# Antibody notebook: a charged, ridged face on a Salinibacter response regulator

## The target and its site

The target was a DNA-binding response regulator of the OmpR family from the bacterium *Salinibacter ruber*; the chain used may be only one domain of it. Such proteins are the output half of bacterial two-component signalling systems.

Target sequence: MNDTQARILLIEGNEVHARATRNCLEKWHDVVLSSSVEEALDRFVPSDFDLLIIDWRLPGESGLSFAHDLQEGLGGEDLPIMMQTSEDRAKYVREAVEAGVDDYVVKPVRCETLRERVALLLEPSPACPQIAL

The binder was an antibody Fv, one heavy and one light variable domain.

Starting design, heavy then light: VH: EVQLQESGPSLVKPSQTLSLTCSVTGDPINIRLYSWIRKFPGNKLEYMGYIFKYGGTGYHPSLKSRISITRDTSKNQHYLQLSSVTTEDTATYYCANLHFDYWGEGTLVTVSA VL: DIVLTQSPATLSVTPGDSVSLSCRASQSVEDELHWYQQKSHESPRLLIKYASTLESGIPSRFSGSGSGTDFTLSINSVETEDFGMYFCQQTDDFPLTFGGGTKLEIK

Folding the sequences together gives this model.
Amino acid sequence: MNDTQARILLIEGNEVHARATRNCLEKWHDVVLSSSVEEALDRFVPSDFDLLIIDWRLPGESGLSFAHDLQEGLGGEDLPIMMQTSEDRAKYVREAVEAGVDDYVVKPVRCETLRERVALLLEPSPACPQIAL
Amino acid sequence: EVQLQESGPSLVKPSQTLSLTCSVTGDPINIRLYSWIRKFPGNKLEYMGYIFKYGGTGYHPSLKSRISITRDTSKNQHYLQLSSVTTEDTATYYCANLHFDYWGEGTLVTVSA
Amino acid sequence: DIVLTQSPATLSVTPGDSVSLSCRASQSVEDELHWYQQKSHESPRLLIKYASTLESGIPSRFSGSGSGTDFTLSINSVETEDFGMYFCQQTDDFPLTFGGGTKLEIK
Repeated sequence: MNDTQARILLIEGNEVHARATRNCLEKWHDVVLSSSVEEALDRFVPSDFDLLIIDWRLPGESGLSFAHDLQEGLGGEDLPIMMQTSEDRAKYVREAVEAGVDDYVVKPVRCETLRERVALLLEPSPACPQIAL
Repeated sequence: EVQLQESGPSLVKPSQTLSLTCSVTGDPINIRLYSWIRKFPGNKLEYMGYIFKYGGTGYHPSLKSRISITRDTSKNQHYLQLSSVTTEDTATYYCANLHFDYWGEGTLVTVSA
Repeated sequence: DIVLTQSPATLSVTPGDSVSLSCRASQSVEDELHWYQQKSHESPRLLIKYASTLESGIPSRFSGSGSGTDFTLSINSVETEDFGMYFCQQTDDFPLTFGGGTKLEIK
């Protein structure tokens, strides 16, 4: 049986940061890059992916706003969301959690740490009985 | 209504590891982040760190070398470990939610030979 | 670390008095300042969130004001159940920090 490879949507407006993040993950996962929420949605639907990694500050719709939209339930409610951002204040972590973000990682992050945090989000979660899959 | 409860040993010897459990009941599905806080003798409160429901953590810089926060999602529990304790770690330990509107009852841990 | 300085350390009053407790931050925390009451053998109880918003179930004799670095908790006509410790907390930046507390005690 082949290794299970996750499909990760990475939305990052900075090309250097986007490439660095993909380089950390691409040996283990299929990482699809987009520079904005709008570009990603022109080509994909959230259900195509096992994980979203998104920056807060993006051209167009912000990462926070998009996380909130997915929380409202259009095909993305089951998609784990990692916010990867330069915003490091406690108030921003709180705002992200309220928008439905599942992990918050402050750039720069070491590749080893990023891979560990991604693995945590990709683990099957034992859930209460009302979660049917 | 969400309820939090700390449990663990009330007495720990110096150099040992302090281990506590926070048990969460009462429909925690909307709580995505939990925190540990301690209150020293003399009424000083210190924020220790947090854990996301899915395992990501952040720690107070002064504790980073000694602290570990973990979880077991199937039990609705999260755990505090603090290694190499000294008498300066004697405190009442609390768990709380993101907004600090739910707190556990607290558990006093005394570090003494 | 953002230091929160509470004053006075102890405030002795008679029930029915009105009081103000001060919390000053070492740098601006905007409105990310919260107030807690802690009675003996109890957990902290959130009173005021975001400087001035009364938490549900808290009596209206409690109010908060201020922004930036200078914050006040006011208790209008202190009742006997109000005696205990009062802490401020900032949630603007990590590490989250608490003030040293004000003890409200009966005169």

Residues were numbered sequentially along each chain, not by an antibody scheme. Those marked heavy or light belonged to the binder; the rest belonged to the target.

The site mixed charge with small greasy patches. Arg89, Lys91, Arg94 and Arg117 gave it positive charge; Asp88, Glu98, Asp102, Asp103 and Glu123 gave it negative charge. Between them lay Ala90, Val93, Val97, Leu120 and Leu121. In the starting model the light chain covered the Arg89 to Arg94 stretch, using light Glu30, Glu32 and Asp92 against its positive charges. The heavy chain covered Val97 and the Asp102 to Tyr104 stretch, and heavy Arg71 paired with Glu123.

Every structure and every verdict below came from a computer model's scoring of the interface, and nothing was measured at the bench. Each variant was compared with the template, meaning the best-scoring design up to that point.

## The CDR-H3 tip and the CDR-H2 turn

The first variant carried heavy L98Y. In the starting design, which served as the template, heavy Leu98 in CDR-H3 lay against the target's Arg94 and Val97. The variant scored below the template, which was kept. Heavy Tyr98 still rested on Arg94, and its side chain hydrogen-bonded to the backbone of Ala90 and Arg94, but the contact with Val97 was gone. So was a hydrogen bond between heavy Arg32 and Gln71. The likely reason is that the larger, more polar side chain gave up a greasy contact that its new hydrogen bonds did not repay.

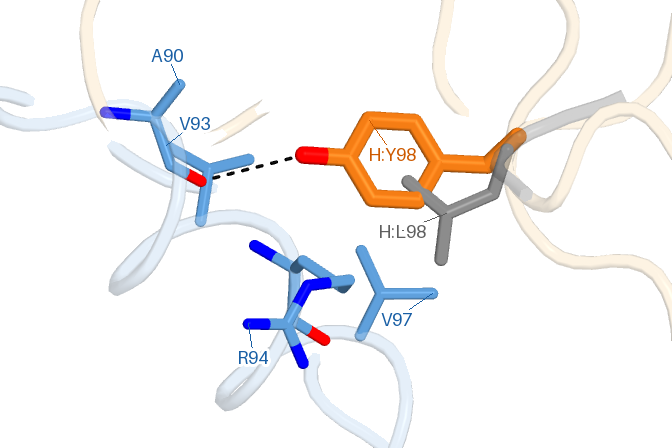
Close-up of heavy L98Y, with the old side chain in gray, the new one in orange and the target's Ala90, Val93, Arg94 and Val97 in blue. In every panel, a dashed line is a polar contact in that particular model; the text follows the consensus of the predictions, so the two can differ.

Next came heavy G56D, in CDR-H2. Heavy Gly56 had only grazed the target's Asp103, Arg117 and Leu120. The change was predicted to reduce affinity sharply, and the template stood. The model could not place heavy Asp56 reliably, so its contacts could not be read. A negative charge brought near Asp103 may have been unwelcome, as may any side chain where glycine had none.

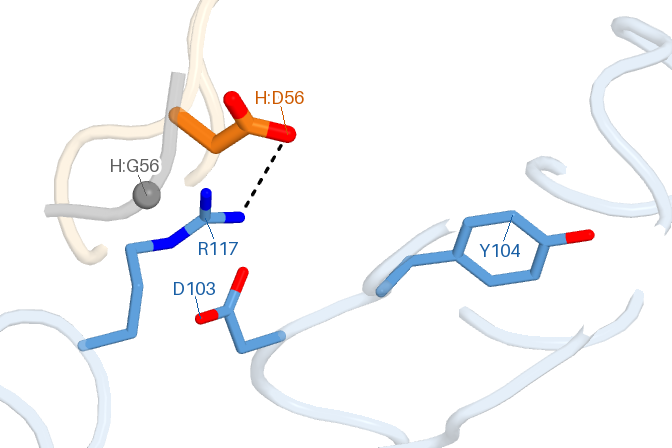
Close-up of heavy G56D, with the target's Asp103, Tyr104 and Arg117.

Two positions along the same loop, the change was heavy G58S. Heavy Gly58 had made no lasting contact with the target. This variant came out ahead in the prediction and became the new template. Heavy Ser58 made no lasting contact either. The one recorded difference was nearby, where heavy Tyr50 now rested on the target's Val93. That extra nonpolar contact may account for the gain, though the link is indirect.

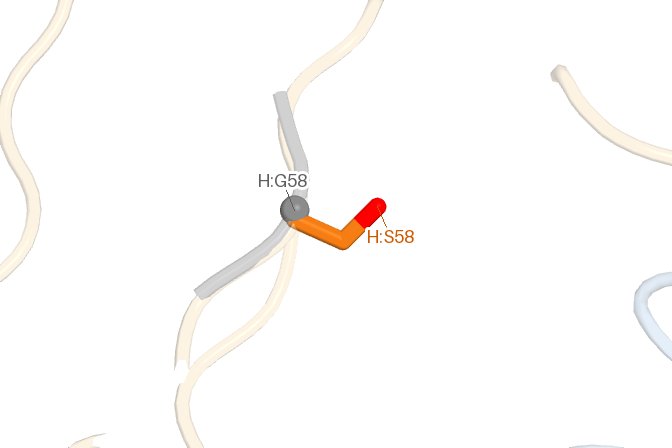
Close-up of heavy G58S, where no target residue is close enough to be drawn.

The following variant returned to CDR-H3 with heavy L98D. Heavy Leu98 still bridged Arg94 and Val97 in the template. The variant was expected to reduce affinity, and the template was unchanged. Heavy Asp98 kept a contact with Val97 but lost the one with Arg94, and no salt bridge to that arginine appeared. Heavy Tyr98 had kept Arg94 and lost Val97. A plausible reading is that a mid-sized nonpolar side chain suited this spot because it served both neighbours.

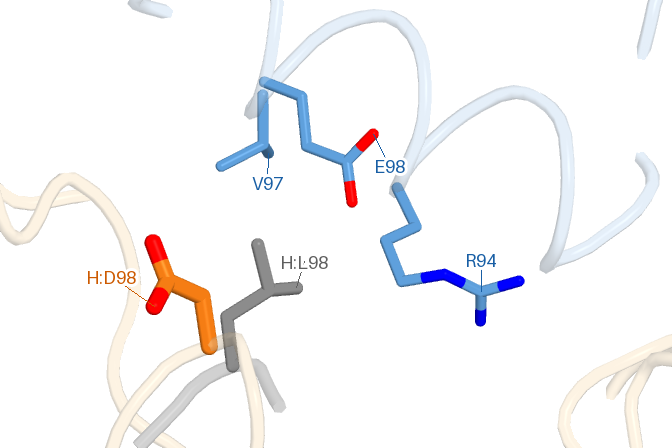
Close-up of heavy L98D, with the target's Arg94, Val97 and Glu98.

## The CDR-H2 floor and its glycines

Heavy F52Q altered a central CDR-H2 residue. Heavy Phe52 had spread over the target's Val97, Asp102, Asp103 and Tyr104. The variant scored far below the template, which was retained. Heavy Gln52 had no dependable position in the model. The probable cause is the loss of a large aromatic surface, which a smaller, polar side chain could not replace.

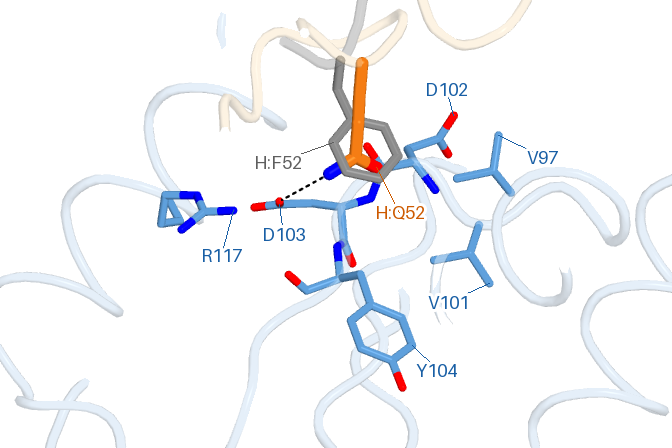
Close-up of heavy F52Q, with the target's Val97, Val101, Asp102, Asp103, Tyr104 and Arg117.

Heavy G56N then revisited the glycine that skimmed Asp103, Arg117 and Leu120. It fell far behind in the prediction, so the template stayed as it was. Heavy Asn56 did form a hydrogen bond to Asp103 and pressed against it. Elsewhere, heavy Phe52 lost its contact with Tyr104, and light Phe94 lost one with Arg89. Since asparagine is uncharged, charge alone cannot explain the poor results at this position; the added bulk probably mattered.

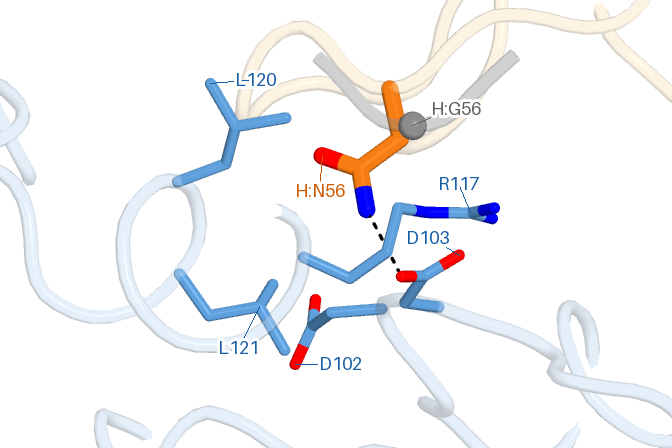
Close-up of heavy G56N, with the target's Asp102, Asp103, Arg117, Leu120 and Leu121.

The neighbouring glycine was altered by heavy G55K. Heavy Gly55 had lightly brushed the target's Leu120. The variant was predicted to weaken binding greatly, and the template was kept. The model gave no trustworthy position for heavy Lys55. A long, charged side chain in place of none, beside a leucine, was probably a poor match in size and polarity.

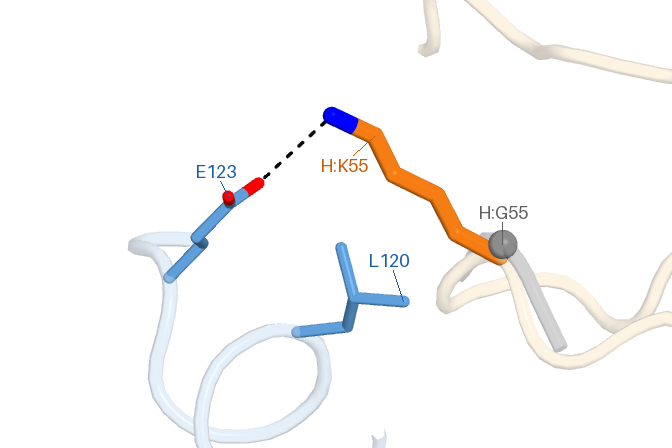
Close-up of heavy G55K, with the target's Leu120 and Glu123.

In CDR-H3, the next change was heavy H99Y. Heavy His99 had hydrogen-bonded to the target's Glu98 and rested against it. The variant scored far below the template, which held its place. Yet heavy Tyr99 kept the hydrogen bond to Glu98, still leaned on that residue, touched Arg94 and added a hydrogen bond to the Arg94 backbone. The contacts do not explain the drop; they show only that a longer contact list need not mean a better score.

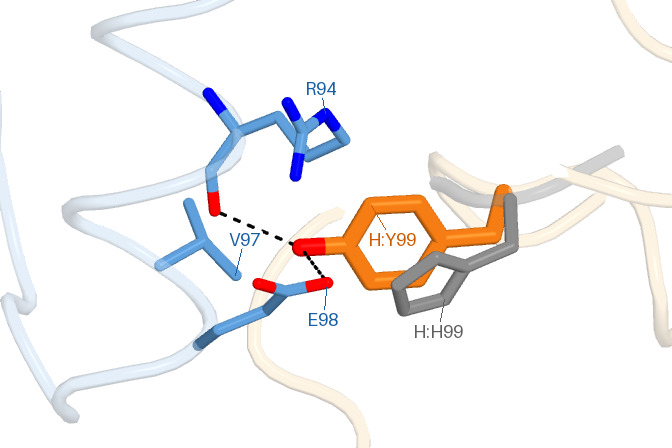
Close-up of heavy H99Y, with the target's Arg94, Val97 and Glu98.

## The light-chain CDR-L3 ridge

The light chain's turn came with light D92L. Light Asp92 had formed a salt bridge with the target's Arg89, while its backbone hydrogen-bonded to the backbone of Ala90 and Lys91. The variant came out ahead in the prediction and became the template. Light Leu92 kept both backbone hydrogen bonds and lay along Arg89 and Lys91. Next to it, light Asp93 picked up a salt bridge with Arg89. The gain probably reflects added nonpolar contact while Arg89 still had an acidic partner.

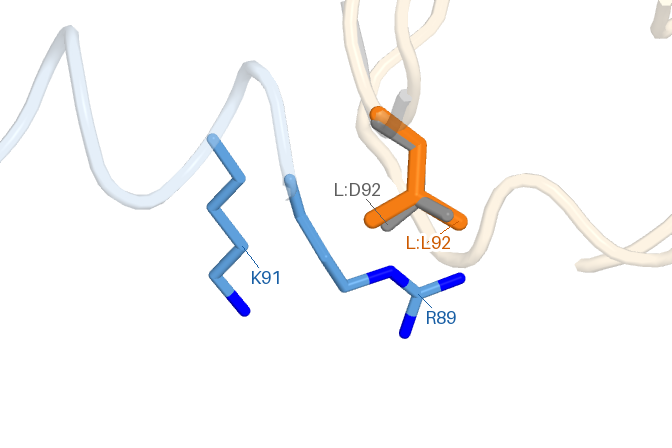
Close-up of light D92L, with the target's Arg89 and Lys91.

Two residues on, the change was light F94M. Light Phe94 had covered Arg89, Ala90 and Val93. The variant scored below the template, which was not replaced. Light Met94 touched only Ala90. Methionine is nonpolar too, so greasiness alone seems not to have been enough; the broad aromatic ring probably did more by reaching all three neighbours.

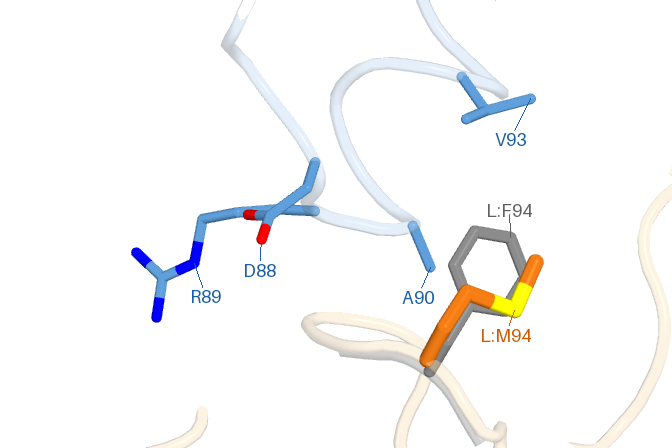
Close-up of light F94M, with the target's Asp88, Arg89, Ala90 and Val93.

## CDR-H2 against the strand and the far loop

Heavy F52E returned to the aromatic residue lying over Val97, Asp102, Asp103 and Tyr104. The variant was expected to reduce affinity strongly, and the template stood. Heavy Glu52 sat close to Asp103, negative beside negative, and the old nonpolar contacts were gone. Heavy Tyr54 gained a hydrogen bond to Ser125, but heavy Arg71 lost its salt bridge with Glu123. Repulsion may have added to the harm, though uncharged glutamine had also done badly here, which points first to the missing aromatic surface.

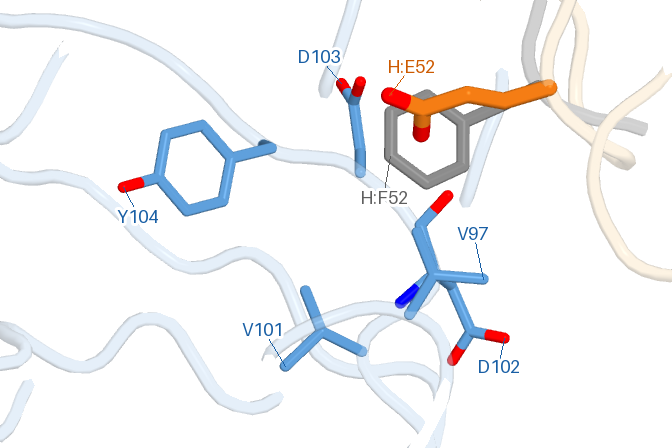
Close-up of heavy F52E, with the target's Val97, Val101, Asp102, Asp103 and Tyr104.

Further along CDR-H2, the change was heavy T57Y. Heavy Thr57 had made just a glancing contact with the target's Arg117. The variant fell behind in the prediction, and the template carried on. Heavy Tyr57 gained a hydrogen bond to Glu116, and its backbone formed another to Arg117. These contacts do not account for the lower score, though the much larger side chain may have carried a cost they do not show.

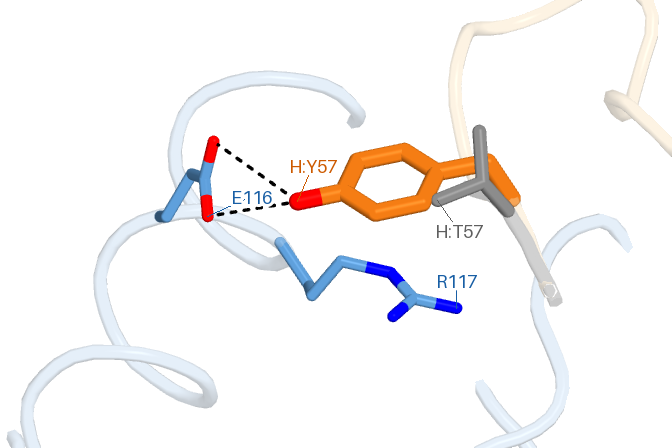
Close-up of heavy T57Y, with the target's Glu116 and Arg117.

Heavy Y54F removed a single hydroxyl group. Heavy Tyr54 had rested on Asp102 and Leu121. The variant scored level with the template, so the tyrosine was kept. Heavy Phe54 touched the same two residues. The hydroxyl had made no recorded contact with the target in the template, which fits its removal making little difference.

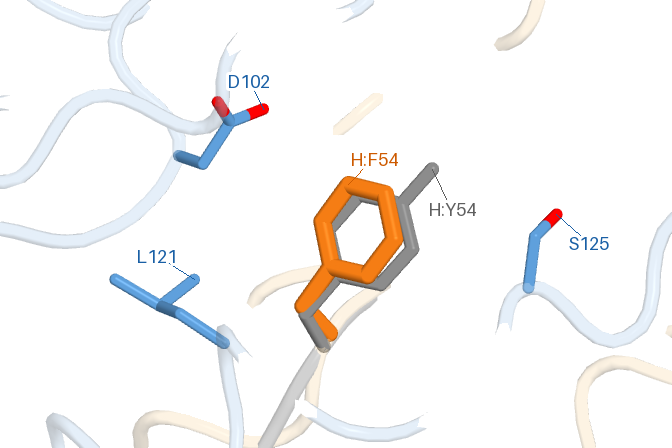
Close-up of heavy Y54F, with the target's Asp102, Leu121 and Ser125.

Light L92Y then tested the leucine now in the template, which lay on Arg89 and Lys91 and held Ala90 and Lys91 through its backbone. The variant was predicted to bind far more weakly, and light Leu92 remained. Light Tyr92 showed the very same contacts, so they cannot explain the fall. The larger ring may have fitted less well, but that is only a guess.

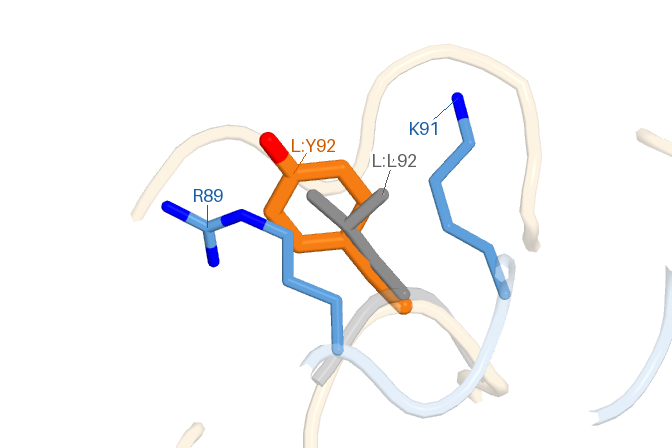
Close-up of light L92Y, with the target's Arg89 and Lys91.

Heavy G56Y put an aromatic ring at the glycine skimming Asp103, Arg117 and Leu120. The variant scored far below the template, which was left alone. Heavy Tyr56 lay against Arg117, while heavy Arg71 lost its salt bridge with Glu123. Acidic, neutral polar and aromatic side chains had now all done badly here, and what they shared was being larger than glycine.

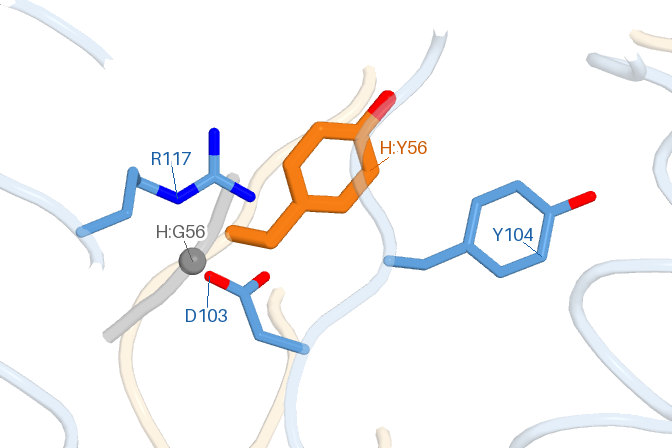
Close-up of heavy G56Y, with the target's Asp103, Tyr104 and Arg117.

Heavy Y54R changed the tyrosine that sat on Asp102 and Leu121. This variant was expected to enhance affinity and became the template. Heavy Arg54 kept both contacts, added one with Pro80, and its side chain hydrogen-bonded to the backbone of Leu121 and Glu123. The backbone of heavy Thr57 also gained a hydrogen bond to Arg117. A long, positively charged side chain probably suited this stretch, where Asp102 and Glu123 supplied negative charge.

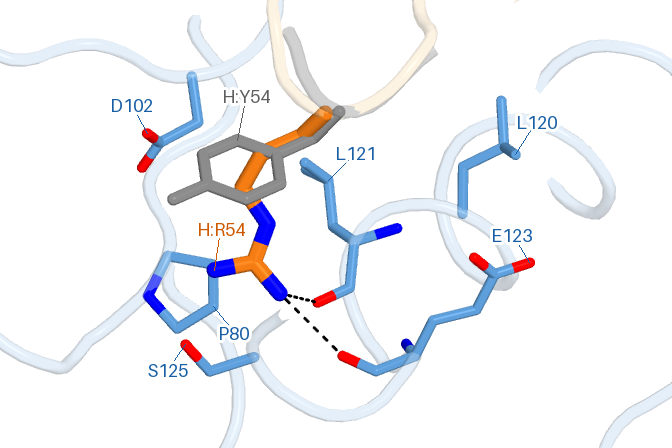
Close-up of heavy Y54R, with the target's Pro80, Asp102, Leu120, Leu121, Glu123 and Ser125.

Heavy T57I altered the threonine whose backbone now hydrogen-bonded to Arg117. The variant came out far behind in the prediction, and the template was kept. Heavy Ile57 scarcely met Arg117, the hydrogen bond was gone, and heavy Tyr50 lost its contact with Val93. Those losses probably contributed. They cannot be the whole story for the position, because heavy Tyr57 had made the backbone hydrogen bond and still scored lower; both replacements were bulkier than threonine.

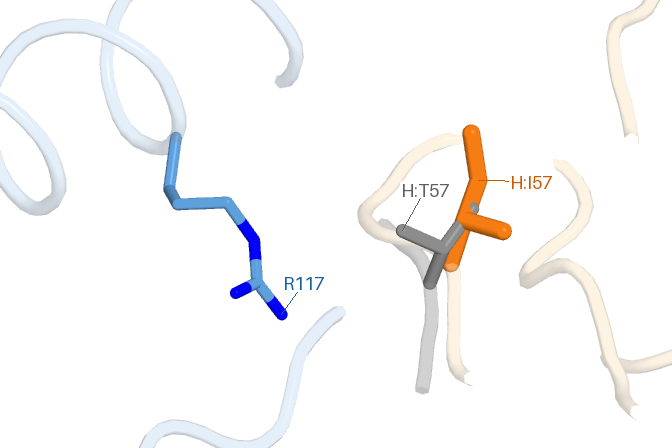
Close-up of heavy T57I, with the target's Arg117.

## The finished interface

The overall best was the template left standing after that variant: the starting design plus heavy G58S + light D92L + heavy Y54R. It scored far above the starting design.

Final design, heavy then light: VH: EVQLQESGPSLVKPSQTLSLTCSVTGDPINIRLYSWIRKFPGNKLEYMGYIFKRGGTSYHPSLKSRISITRDTSKNQHYLQLSSVTTEDTATYYCANLHFDYWGEGTLVTVSA VL: DIVLTQSPATLSVTPGDSVSLSCRASQSVEDELHWYQQKSHESPRLLIKYASTLESGIPSRFSGSGSGTDFTLSINSVETEDFGMYFCQQTLDFPLTFGGGTKLEIK

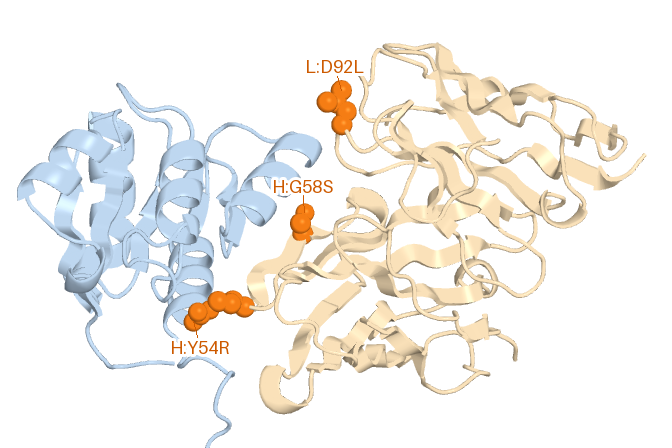
The whole final complex, with the target in pale blue, the binder in pale orange and the side chains that differ from the start as orange spheres.

## What this site asks of a binder

The predictions favored a broad aromatic side chain at heavy 52, over Val97 and the Asp102 to Tyr104 stretch; both polar replacements scored far lower. At heavy 54 they favored a long, positive side chain reaching Leu121 and Glu123, with tyrosine and phenylalanine level behind it. Heavy 98 did best with leucine, touching both Arg94 and Val97, and heavy 99 with histidine beside Glu98, for reasons the contacts left open.

On the light chain, leucine at 92 outscored both aspartate and tyrosine, and phenylalanine at 94 outscored methionine. Light Glu30, Glu32 and Asp93 supplied negative charge to Arg89, Lys91 and Arg94, as heavy Arg32 and Arg71 supplied positive charge to Asp102 and Glu123. Those five were never varied, so their value is inferred from the modelled contacts alone.

The predictions spoke against side chains at heavy 56, where three different kinds failed to help, and against lysine at heavy 55. They also disfavored larger residues than threonine at heavy 57, and acidic groups facing Asp103. Serine at heavy 58 was favored without touching the target, a reminder that a residue can matter through its neighbours.